# A Minibinder Against a Nitroreductase-Domain Protein: Substitutions at a Mixed Surface

The target was a nitroreductase domain-containing protein from Bacillota, and the binder was a 75-residue minibinder. The chosen site posed a mixed chemical problem. Target residues Arg10, Arg14, Lys15, Arg70 and Arg167 made it strongly positive, yet among them lay a greasy patch built from Met68, Met71, Met123, Ala127 and Val128. A binder had to answer the charge without giving up contact with the patch.

Everything reported here, structures and outcomes alike, was computed by a structural model; the effects are likely, but none has been checked by experiment.

Target sequence: MNTMEAITSRYACRKFTKTQLTDAETQALIQAANAAPAGMGDYSGLKLTVVQSQENLEAIEAAAAHGMPRMGDHPTYQAPTLMILSAKINEQVPMISHCNVSAAAENIMLAATDMGLASVFIMSVPAVIQDKQELLEKLNIRDGFKPLVIVAVGHAESQMTVEKEKRLAVEIL

Starting binder sequence: MRVEDFETVEEALAALKERIKEEYGVDLSLRDVRELVRLYARQVGEDVEEAMEDIAEAIDDGSFDLEYFLYMMDQ

Predicted complex (target, then binder):
Amino acid sequence: MNTMEAITSRYACRKFTKTQLTDAETQALIQAANAAPAGMGDYSGLKLTVVQSQENLEAIEAAAAHGMPRMGDHPTYQAPTLMILSAKINEQVPMISHCNVSAAAENIMLAATDMGLASVFIMSVPAVIQDKQELLEKLNIRDGFKPLVIVAVGHAESQMTVEKEKRLAVEIL
Amino acid sequence: MRVEDFETVEEALAALKERIKEEYGVDLSLRDVRELVRLYARQVGEDVEEAMEDIAEAIDDGSFDLEYFLYMMDQ
């Protein structure tokens, strides 16, 4: 589909089938994340971890559910793929790290939409698990990287159409 | 959803509870829903009735970030 079609049709999906992404779909999402802009041109402080094994998916949901008990058992909605964006926080300009992972996350979601996949942007689970050192070591999130954003990706149980009108204030000067 | 369409605030909260259960698979207590609405209202600078209506609209278009608000409530 064209870019504007992907942008306007993307929605937050919270009901996924169990169908895993193909290898080609996974690689396309990795390339989409890699193509995102990074402030100051410093990509060495960014890391993508793709989680697709049932063992690691369950470990993440269990840790997150423990830290957010009101959310219940499935704070990542049983998505078959989690795209974890981590950064080394820039101590001089911490906001840059968050901007960088968010740009990569939007690229992933638009590429997923273009391929007929669905996705959702999750910031709560990274926040809950970033002090769970044993889990982060299991996921190879080390060396000062902190998880900041997860994009959950999979096939939607049903397609959703969302009207996205008048969401932000606009001034043209 | 219009809050004035309910006889009590608790009936409107119960309607939100059912929408959250349907859309997110999460069964909150009425107390949790009330706390959620108050947190939202404080963050966006609205009264409680406006917050309930805006939450319901955001749920319908998929933009309501339930996991963020529950994370904030659990911290």
């Amino acid at each position: 589909m064209n870019t504007m079609e992907a942008i306007t049709s993307r929605y937050a999906c919270r009901k996924f089938t169990k169908t895993q992404l193909t290898d080609a779909e996974t690689q396309a999402l990795i390339q989409a994340a890699n193509a995102a802009p990074a402030g100051m041109g410093d990509y060495s402080g960014l890391k993508l971890t793709v989680v697709q094994s049932q063992e690691n998916l369950e470990a993440i949901e269990a840790a997150a559910a423990h830290g957010m008990p009101r959310m219940g058992d499935h704070p990542t909605y049983q998505a078959p793929t989690l795209m974890i964006l981590s950064a080394k926080i820039n101590e001089q300009v911490p906001m840059i790290s968050h901007c960088n992972v968010s740009a990569a996350a939007e690229n992933i979601m638009l590429a997923a939409t273009d391929m007929g996949l669905a996705s959702v942007f999750i910031m709560s689970v990274p926040a809950v698990i970033q002090d769970k050192q044993e889990l982060l070591e299991k996921l190879n999130i080390r060396d000062g990287f902190k998880p900041l954003v997860i994009v959950a990706v999979g096939h939607a149980e049903s397609q959703m159409t969302v009207e996205k009108e008048k969401r932000l204030a606009v001034e043209i000067l | 959803m219009r809050v004035e369409d309910f006889e009590t605030v608790e009936e409107a909260l119960a309607a939100l509870k059912e929408r959250i259960k349907e859309e997110y698979g999460v069964d909150l207590s009425l107390r949790d829903v009330r706390e959620l609405v108050r947190l939202y209202a404080r963050q966006v600078g609205e009264d409680v009735e406006e917050a309930m209506e805006d939450i319901a609209e955001a749920i319908d278009d998929g933009s309501f970030d339930l996991e963020y608000f529950l994370y904030m409530m659990d911290q």

In the starting design, the binder's Asp32, Glu35 and Asp74 all formed salt bridges with the target's Arg70, while Leu66, Leu70 and Tyr71 on binder helix 4 covered the greasy patch. Each trial below altered the best design so far.

## 1. Trial 1: Y24V and E67L

Two binder residues changed together. Tyr24, on helix 1, lay against the target's Arg14 and Tyr77. Glu67, on helix 4, formed a salt bridge with Arg14, hydrogen-bonded to Tyr77 and touched Met71. For the Y24V and E67L variant, the interface with the target was predicted to bind far worse, so the starting design was kept. The model found no trustworthy placement for either new side chain. Both replacements were nonpolar, and losing the negative charge facing Arg14 may have contributed, but the pair cannot be separated.

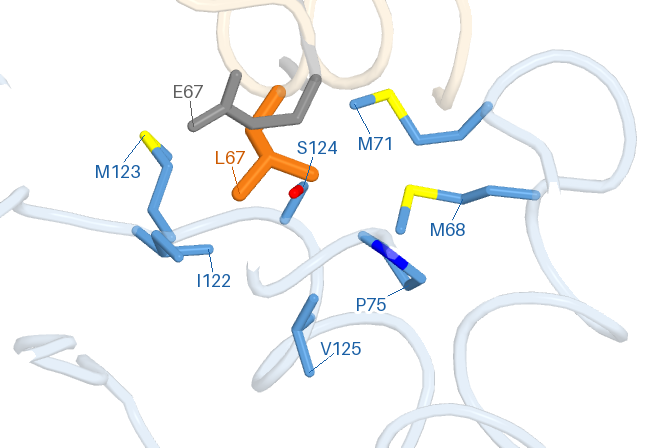
Close-up of E67L laid onto the earlier design's pose, with the old side chain gray, the new one orange and target residues, including Met71 and Met123, blue. Only one of the repeated predictions is pictured each time, with dashes for its possible hydrogen bonds; the description keeps to bonds found in a majority of the models.

## 2. Trial 2: Y24W and D32Y

Tyr24 changed again, this time to a larger aromatic residue. With it went Asp32, on binder helix 2, which held the target's Arg70 through a salt bridge. Basically, Y24W with D32Y pushed predicted binding sharply downward, and the pair was dropped. Neither new residue could be placed with confidence. Tyrosine carries no negative charge to pair with Arg70, which probably hurt, though the tryptophan may share the blame.

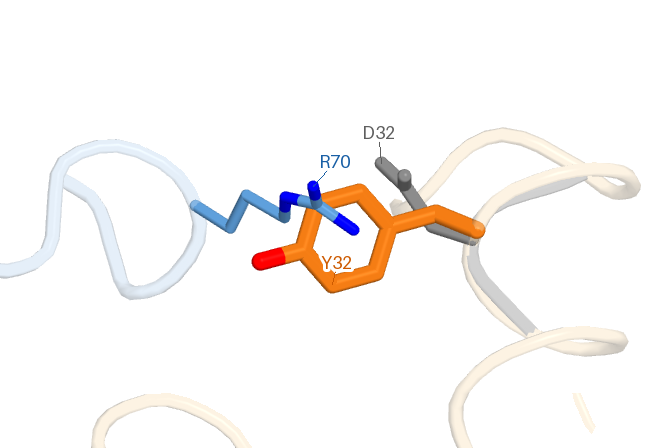
Close-up of D32Y laid onto the earlier design's pose, with the target's Arg70.

## 3. Trial 3: L70R

Leu70, on binder helix 4, rested against the target's Arg70 and Met71. Here it alone was replaced, by arginine. Entry — L70R, binder against the target: a large predicted regression from the best design so far, which stayed unchanged. The model gave no reliable pose for the new side chain. A likely reason is charge: the substitution put a positive group beside the target's own Arg70 and removed a nonpolar one from Met71.

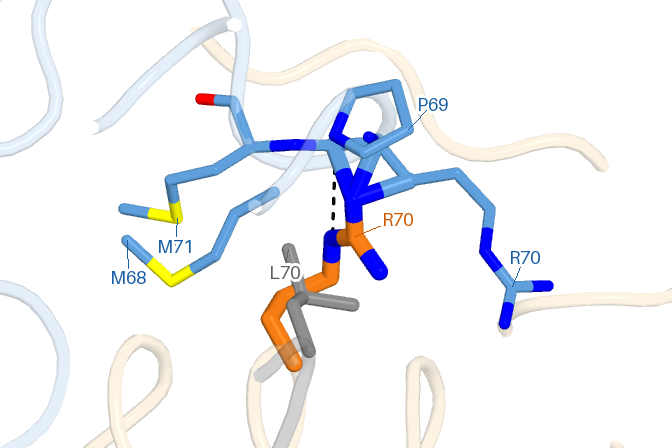
Close-up of L70R, with the target's Met68, Pro69, Arg70 and Met71.

## 4. Trial 4: L70D and D74Y

This trial gave position 70 a negative charge and took one away from position 74. Leu70 touched Arg70 and Met71; Asp74, near the end of helix 4, made a salt bridge with Arg70, hydrogen-bonded to that residue's backbone, and touched Met68 and Pro69. If the binder underwent L70D and D74Y, its complex with the target was predicted to form far less readily. The starting design therefore stood. Again neither side chain settled in a dependable position. Exchanging a nonpolar contact for a charged one, and a salt bridge for an aromatic ring, probably suited neither spot, but the shares are unknown.

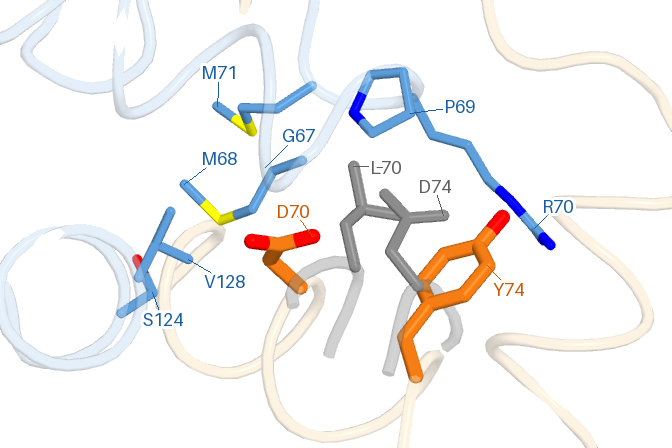
Close-up of L70D and D74Y laid onto the earlier design's pose, with target residues including Arg70 and Met71.

## 5. Trial 5: Y68M

Tyr68, on binder helix 4, made only marginal contact with the target's Met123 and Ser124. It was replaced by methionine. For the Y68M variant, the interface with the target was predicted to bind better, and the substitution was carried forward into a new best design so far. Met68 now sat firmly against both Met123 and Ser124. The gain probably reflects a nonpolar side chain meeting the nonpolar Met123.

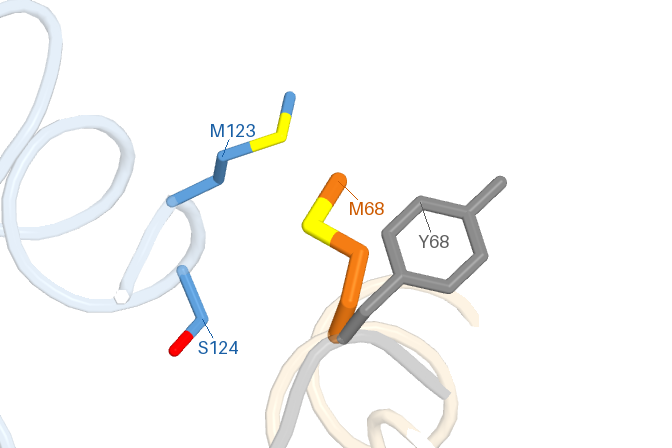
Close-up of Y68M, with the target's Met123 and Ser124.

## 6. Trial 6: E67K

Glu67 was now tested alone, with its charge reversed. In the current best it hydrogen-bonded to the target's Tyr77 and touched Met71 and Ser124. Basically, E67K pushed predicted binding steeply downward, and Glu67 was retained. Lys67 still touched Met71 and Tyr77 and gained a hydrogen bond to Met71's backbone, but contacts made by the binder's Glu22, Tyr24 and Val26 disappeared. A positive side chain was probably a poor match for a surface already rich in arginine and lysine.

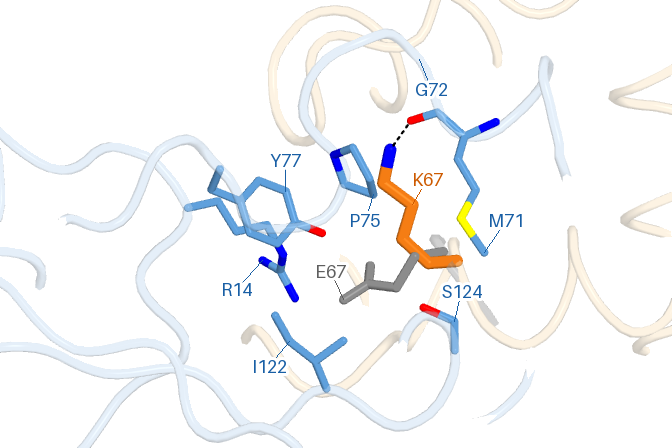
Close-up of E67K, with target residues including Arg14, Met71 and Tyr77.

## 7. Trial 7: Y24H

Tyr24, still resting on the target's Arg14 and Tyr77, was replaced by histidine with no accompanying change. Entry — Y24H, binder against the target: a predicted regression from the best design so far, plain but not among the large ones. Tyrosine stayed. His24 kept both contacts and added a hydrogen bond to Arg14, while the neighboring binder residue Glu23 gained a salt bridge with Arg14. Glu67 lost its touch on Ser124. These contacts do not explain the decline.

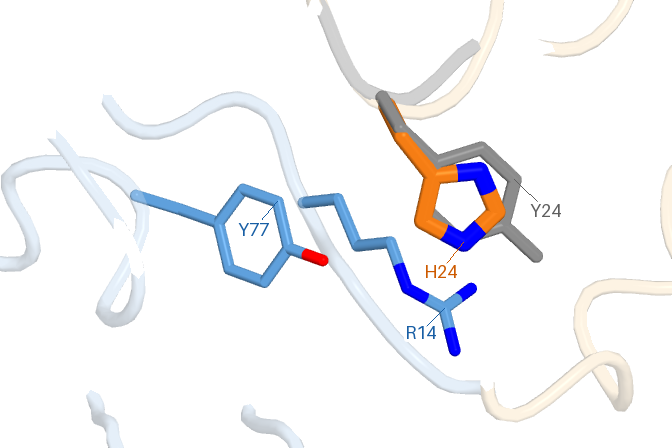
Close-up of Y24H, with the target's Arg14 and Tyr77.

## 8. Trial 8: E22R and L28W

Glu22, on binder helix 1, met the target's Lys15 through a backbone hydrogen bond, so its side chain was not the part in use. Leu28, in the following loop, lay against Arg70. Both were replaced. If the binder underwent E22R and L28W, its complex with the target was predicted to form far less readily, and neither was kept. Arg22 preserved the backbone bond. Trp28 hydrogen-bonded to Arg70's backbone but no longer packed against that residue, and the binder's Gly62 lost its backbone bond to Arg14. The larger aromatic group may have fitted poorly, though this pair alone could not show it.

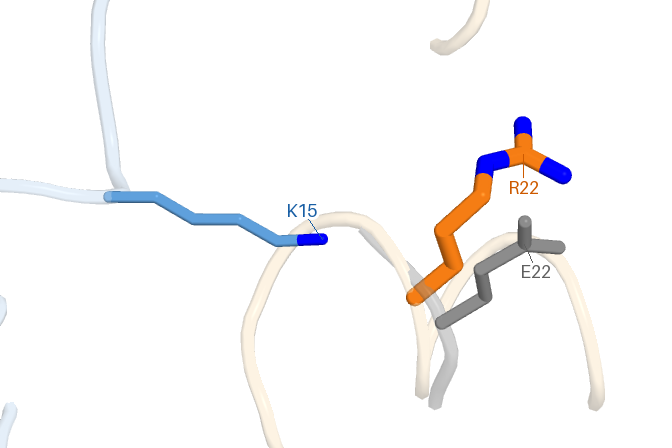
Close-up of E22R, from the trial that also carried L28W, with the target's Lys15.

## 9. Trial 9: E67Q and Y71S

Glu67 became its uncharged counterpart, glutamine, while Tyr71, which covered the target's Met68, Ala127 and Val128 from helix 4, became serine. For the E67Q and Y71S variant, the interface with the target was predicted to bind far worse; both original residues remained. Gln67 kept its hydrogen bond to Tyr77 and added one to Pro75's backbone. Ser71, however, only grazed Met68 and lost Ala127 and Val128. The small, polar serine probably left the greasy patch uncovered, although the lost charge at 67 may also have mattered.

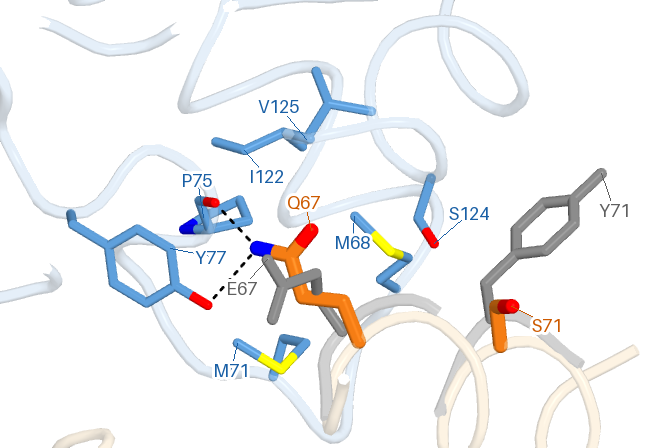
Close-up of E67Q and Y71S, with target residues including Met68, Met71 and Tyr77.

## 10. Trial 10: E22R

The arginine at position 22 returned without its earlier partner. Glu22 still offered the target's Lys15 a backbone hydrogen bond. Basically, E22R pushed predicted binding nowhere, and the best design so far was left as it was. The backbone bond survived, and the only listed loss was the contact between the binder's Leu66 and Met71. Since a backbone bond does not depend on side-chain charge, this tolerance makes sense. It also points to L28W, alone or in combination, as the source of the earlier large decline.

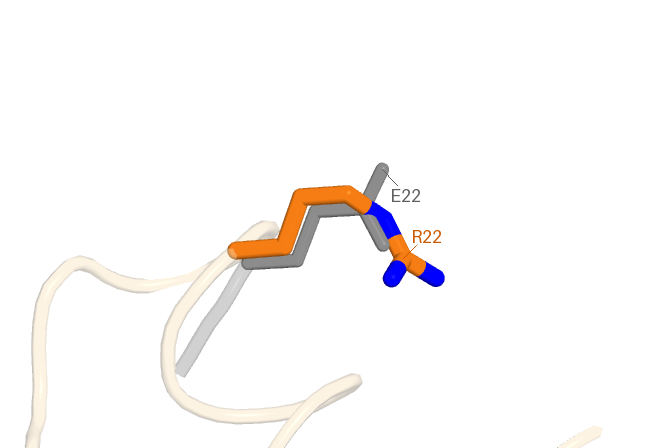
Close-up of E22R alone, with no target residue near enough to be drawn.

## 11. Trial 11: E22Q and D60N

Two acidic binder residues became their neutral amides. Glu22 held Lys15 through its backbone, and Asp60, on helix 3, came only marginally near the target's Met160. Entry — E22Q with D60N, binder against the target: essentially no predicted change from the best design so far, which was retained. Gln22 kept the backbone bond and Asn60 remained marginal, while Leu66 lost Met71 and Glu67 lost Ser124. Neither acidic charge appeared to be doing much work.

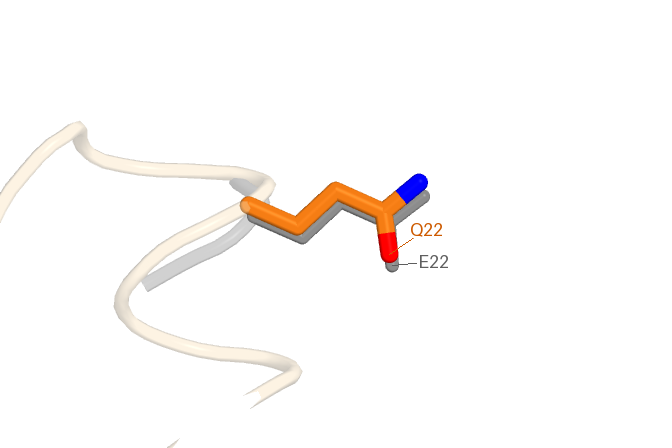
Close-up of E22Q, with no target residue near enough to be drawn.

## 12. Trial 12: L70Q and Y71T

Neighboring residues on helix 4 both became smaller or more polar. Leu70 touched the target's Arg70 and Met71, and Tyr71 covered Met68, Ala127 and Val128. If the binder underwent L70Q and Y71T, its complex with the target was predicted to form far less readily, so both were discarded. No convincing pose emerged for either residue. Removing two nonpolar contacts from a greasy patch is a plausible cause, with the division between them unresolved.

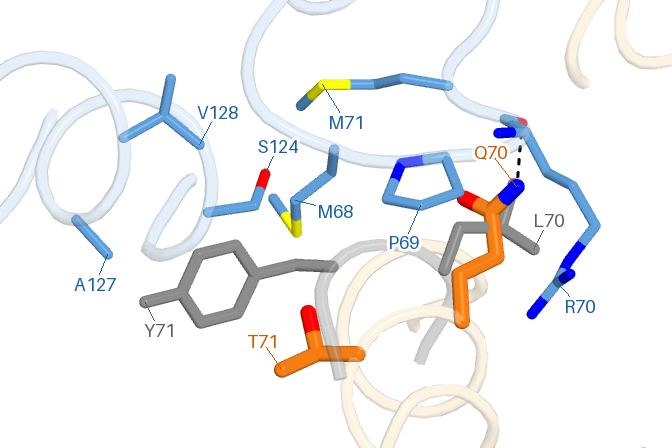
Close-up of L70Q and Y71T, with target residues including Met68, Met71, Ala127 and Val128.

## 13. Trial 13: Y71F

This substitution removed only the hydroxyl of Tyr71, leaving its ring to face Met68, Ala127 and Val128. For the Y71F variant, the interface with the target was predicted to bind no differently, and tyrosine was kept. Phe71 held all three contacts and also reached Ser124. The ring, rather than the hydroxyl, is probably what this position supplies.

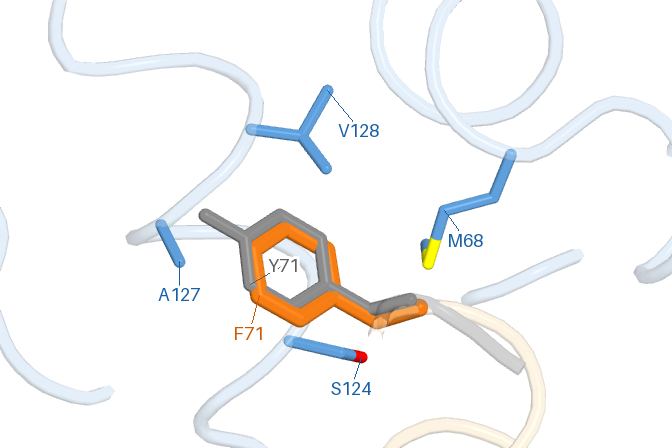
Close-up of Y71F, with the target's Met68, Ser124, Ala127 and Val128.

## 14. Trial 14: G62S and S63D

The loop before helix 4 changed at two adjacent positions. Gly62 gave the target's Arg14 a backbone hydrogen bond, and Ser63 came only slightly near Arg167. Basically, G62S with S63D pushed predicted binding upward, and both entered the new best design so far. Ser62 kept the backbone bond, while its side chain hydrogen-bonded to Ala12's backbone and touched Met160. Asp63 formed a salt bridge with Arg167, replacing the one Asp61 had made. Opposite charges suit Asp63 well, but the two substitutions were never separated.

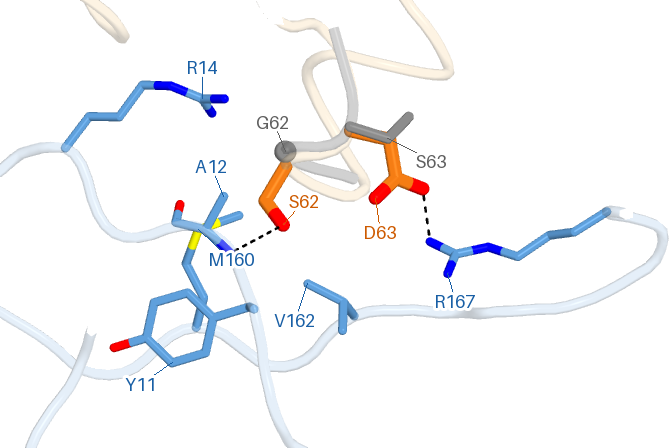
Close-up of G62S and S63D, with target residues including Ala12, Arg14, Met160 and Arg167.

## 15. Trial 15: E7K

Glu7, on binder helix 1, had no steady contact with the target. Its charge was reversed. Entry — E7K, binder against the target: no meaningful predicted change from the best design so far, which kept its glutamate. Lys7 made no steady contact either, so the neutral outcome is unsurprising.

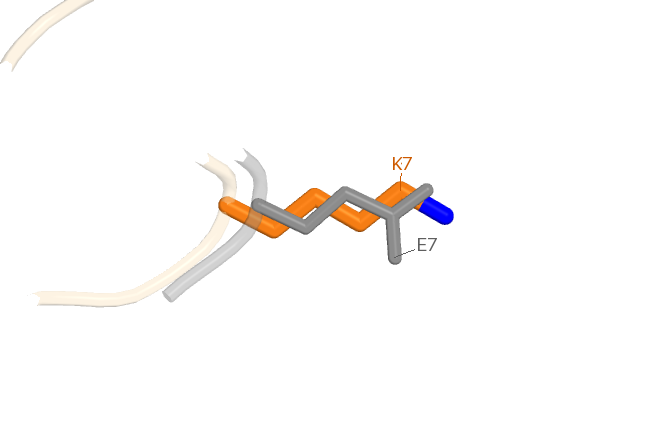
Close-up of E7K, with no target residue near enough to be drawn.

## 16. Trial 16: F6V and V26A

Phe6, on helix 1, had no steady contact with the target, whereas Val26, in the loop after that helix, lay against Met71. Both were trimmed to smaller nonpolar residues. If the binder underwent F6V and V26A, its complex with the target was predicted to form more readily, and both were carried forward. Ala26 still touched Met71, and Val6 remained out of contact. Elsewhere, Asp61 regained its salt bridge with Arg167 and Asp63 gained one with Arg10, while Tyr24 lost Tyr77. Why the trimming would bring these shifts is not evident from the contacts.

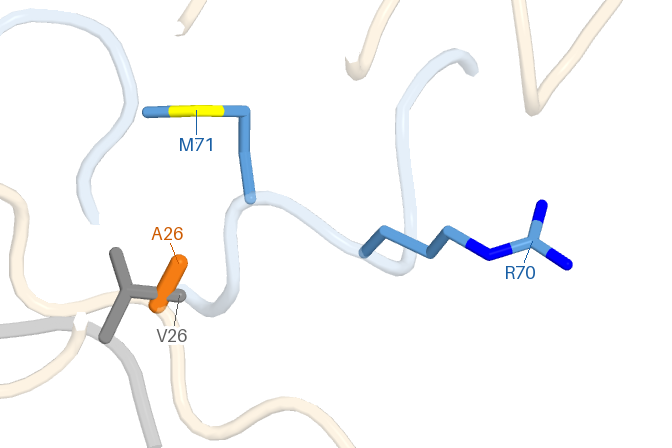
Close-up of V26A, with the target's Arg70 and Met71.

## The Best Design

The overall best was the design from trial 16, carrying Y68M, G62S, S63D, F6V and V26A. It was predicted to bind far better than the starting design.

Final binder sequence: MRVEDVETVEEALAALKERIKEEYGADLSLRDVRELVRLYARQVGEDVEEAMEDIAEAIDDSDFDLEMFLYMMDQ

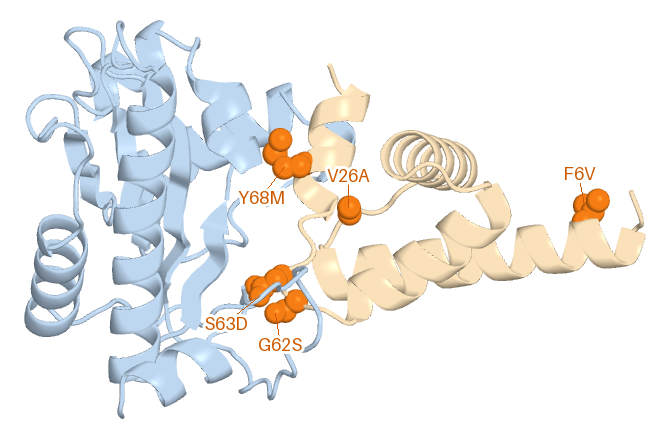
The whole final complex, with the target pale blue, the binder pale orange and the side chains that differ from the start shown as orange spheres.

## What This Target Wants from a Binder

The predictions favor a binder that sets acidic side chains against the target's arginines and nonpolar ones against its methionine-rich patch. For Arg70, they favor keeping Asp32, Glu35 and Asp74, though 32 and 74 were changed only in pairs and 35 never. For Arg14 and Tyr77, they favor Glu67: lysine alone was much worse, while leucine and glutamine failed only in company. Asp63 appears to suit Arg167 and Arg10, with Ser62 beside it, but their joint gain cannot be divided.

On the greasy patch, position 70 calls for leucine; arginine alone was strongly unfavorable, and aspartate and glutamine fared badly in pairs. Position 71 seems to need an aromatic ring, with or without a hydroxyl, and position 68 favors methionine. Tyr24 is best left alone, since histidine weakened predicted binding, and Leu28 should probably not become tryptophan. Alanine at 26 is acceptable alongside valine at 6.

Positions 7 and 22 tolerated changes of charge, and 60 probably does too. The main things to avoid are positive charge at 67 or 70 and small polar residues at 71, the latter with some doubt because they were tried only in pairs.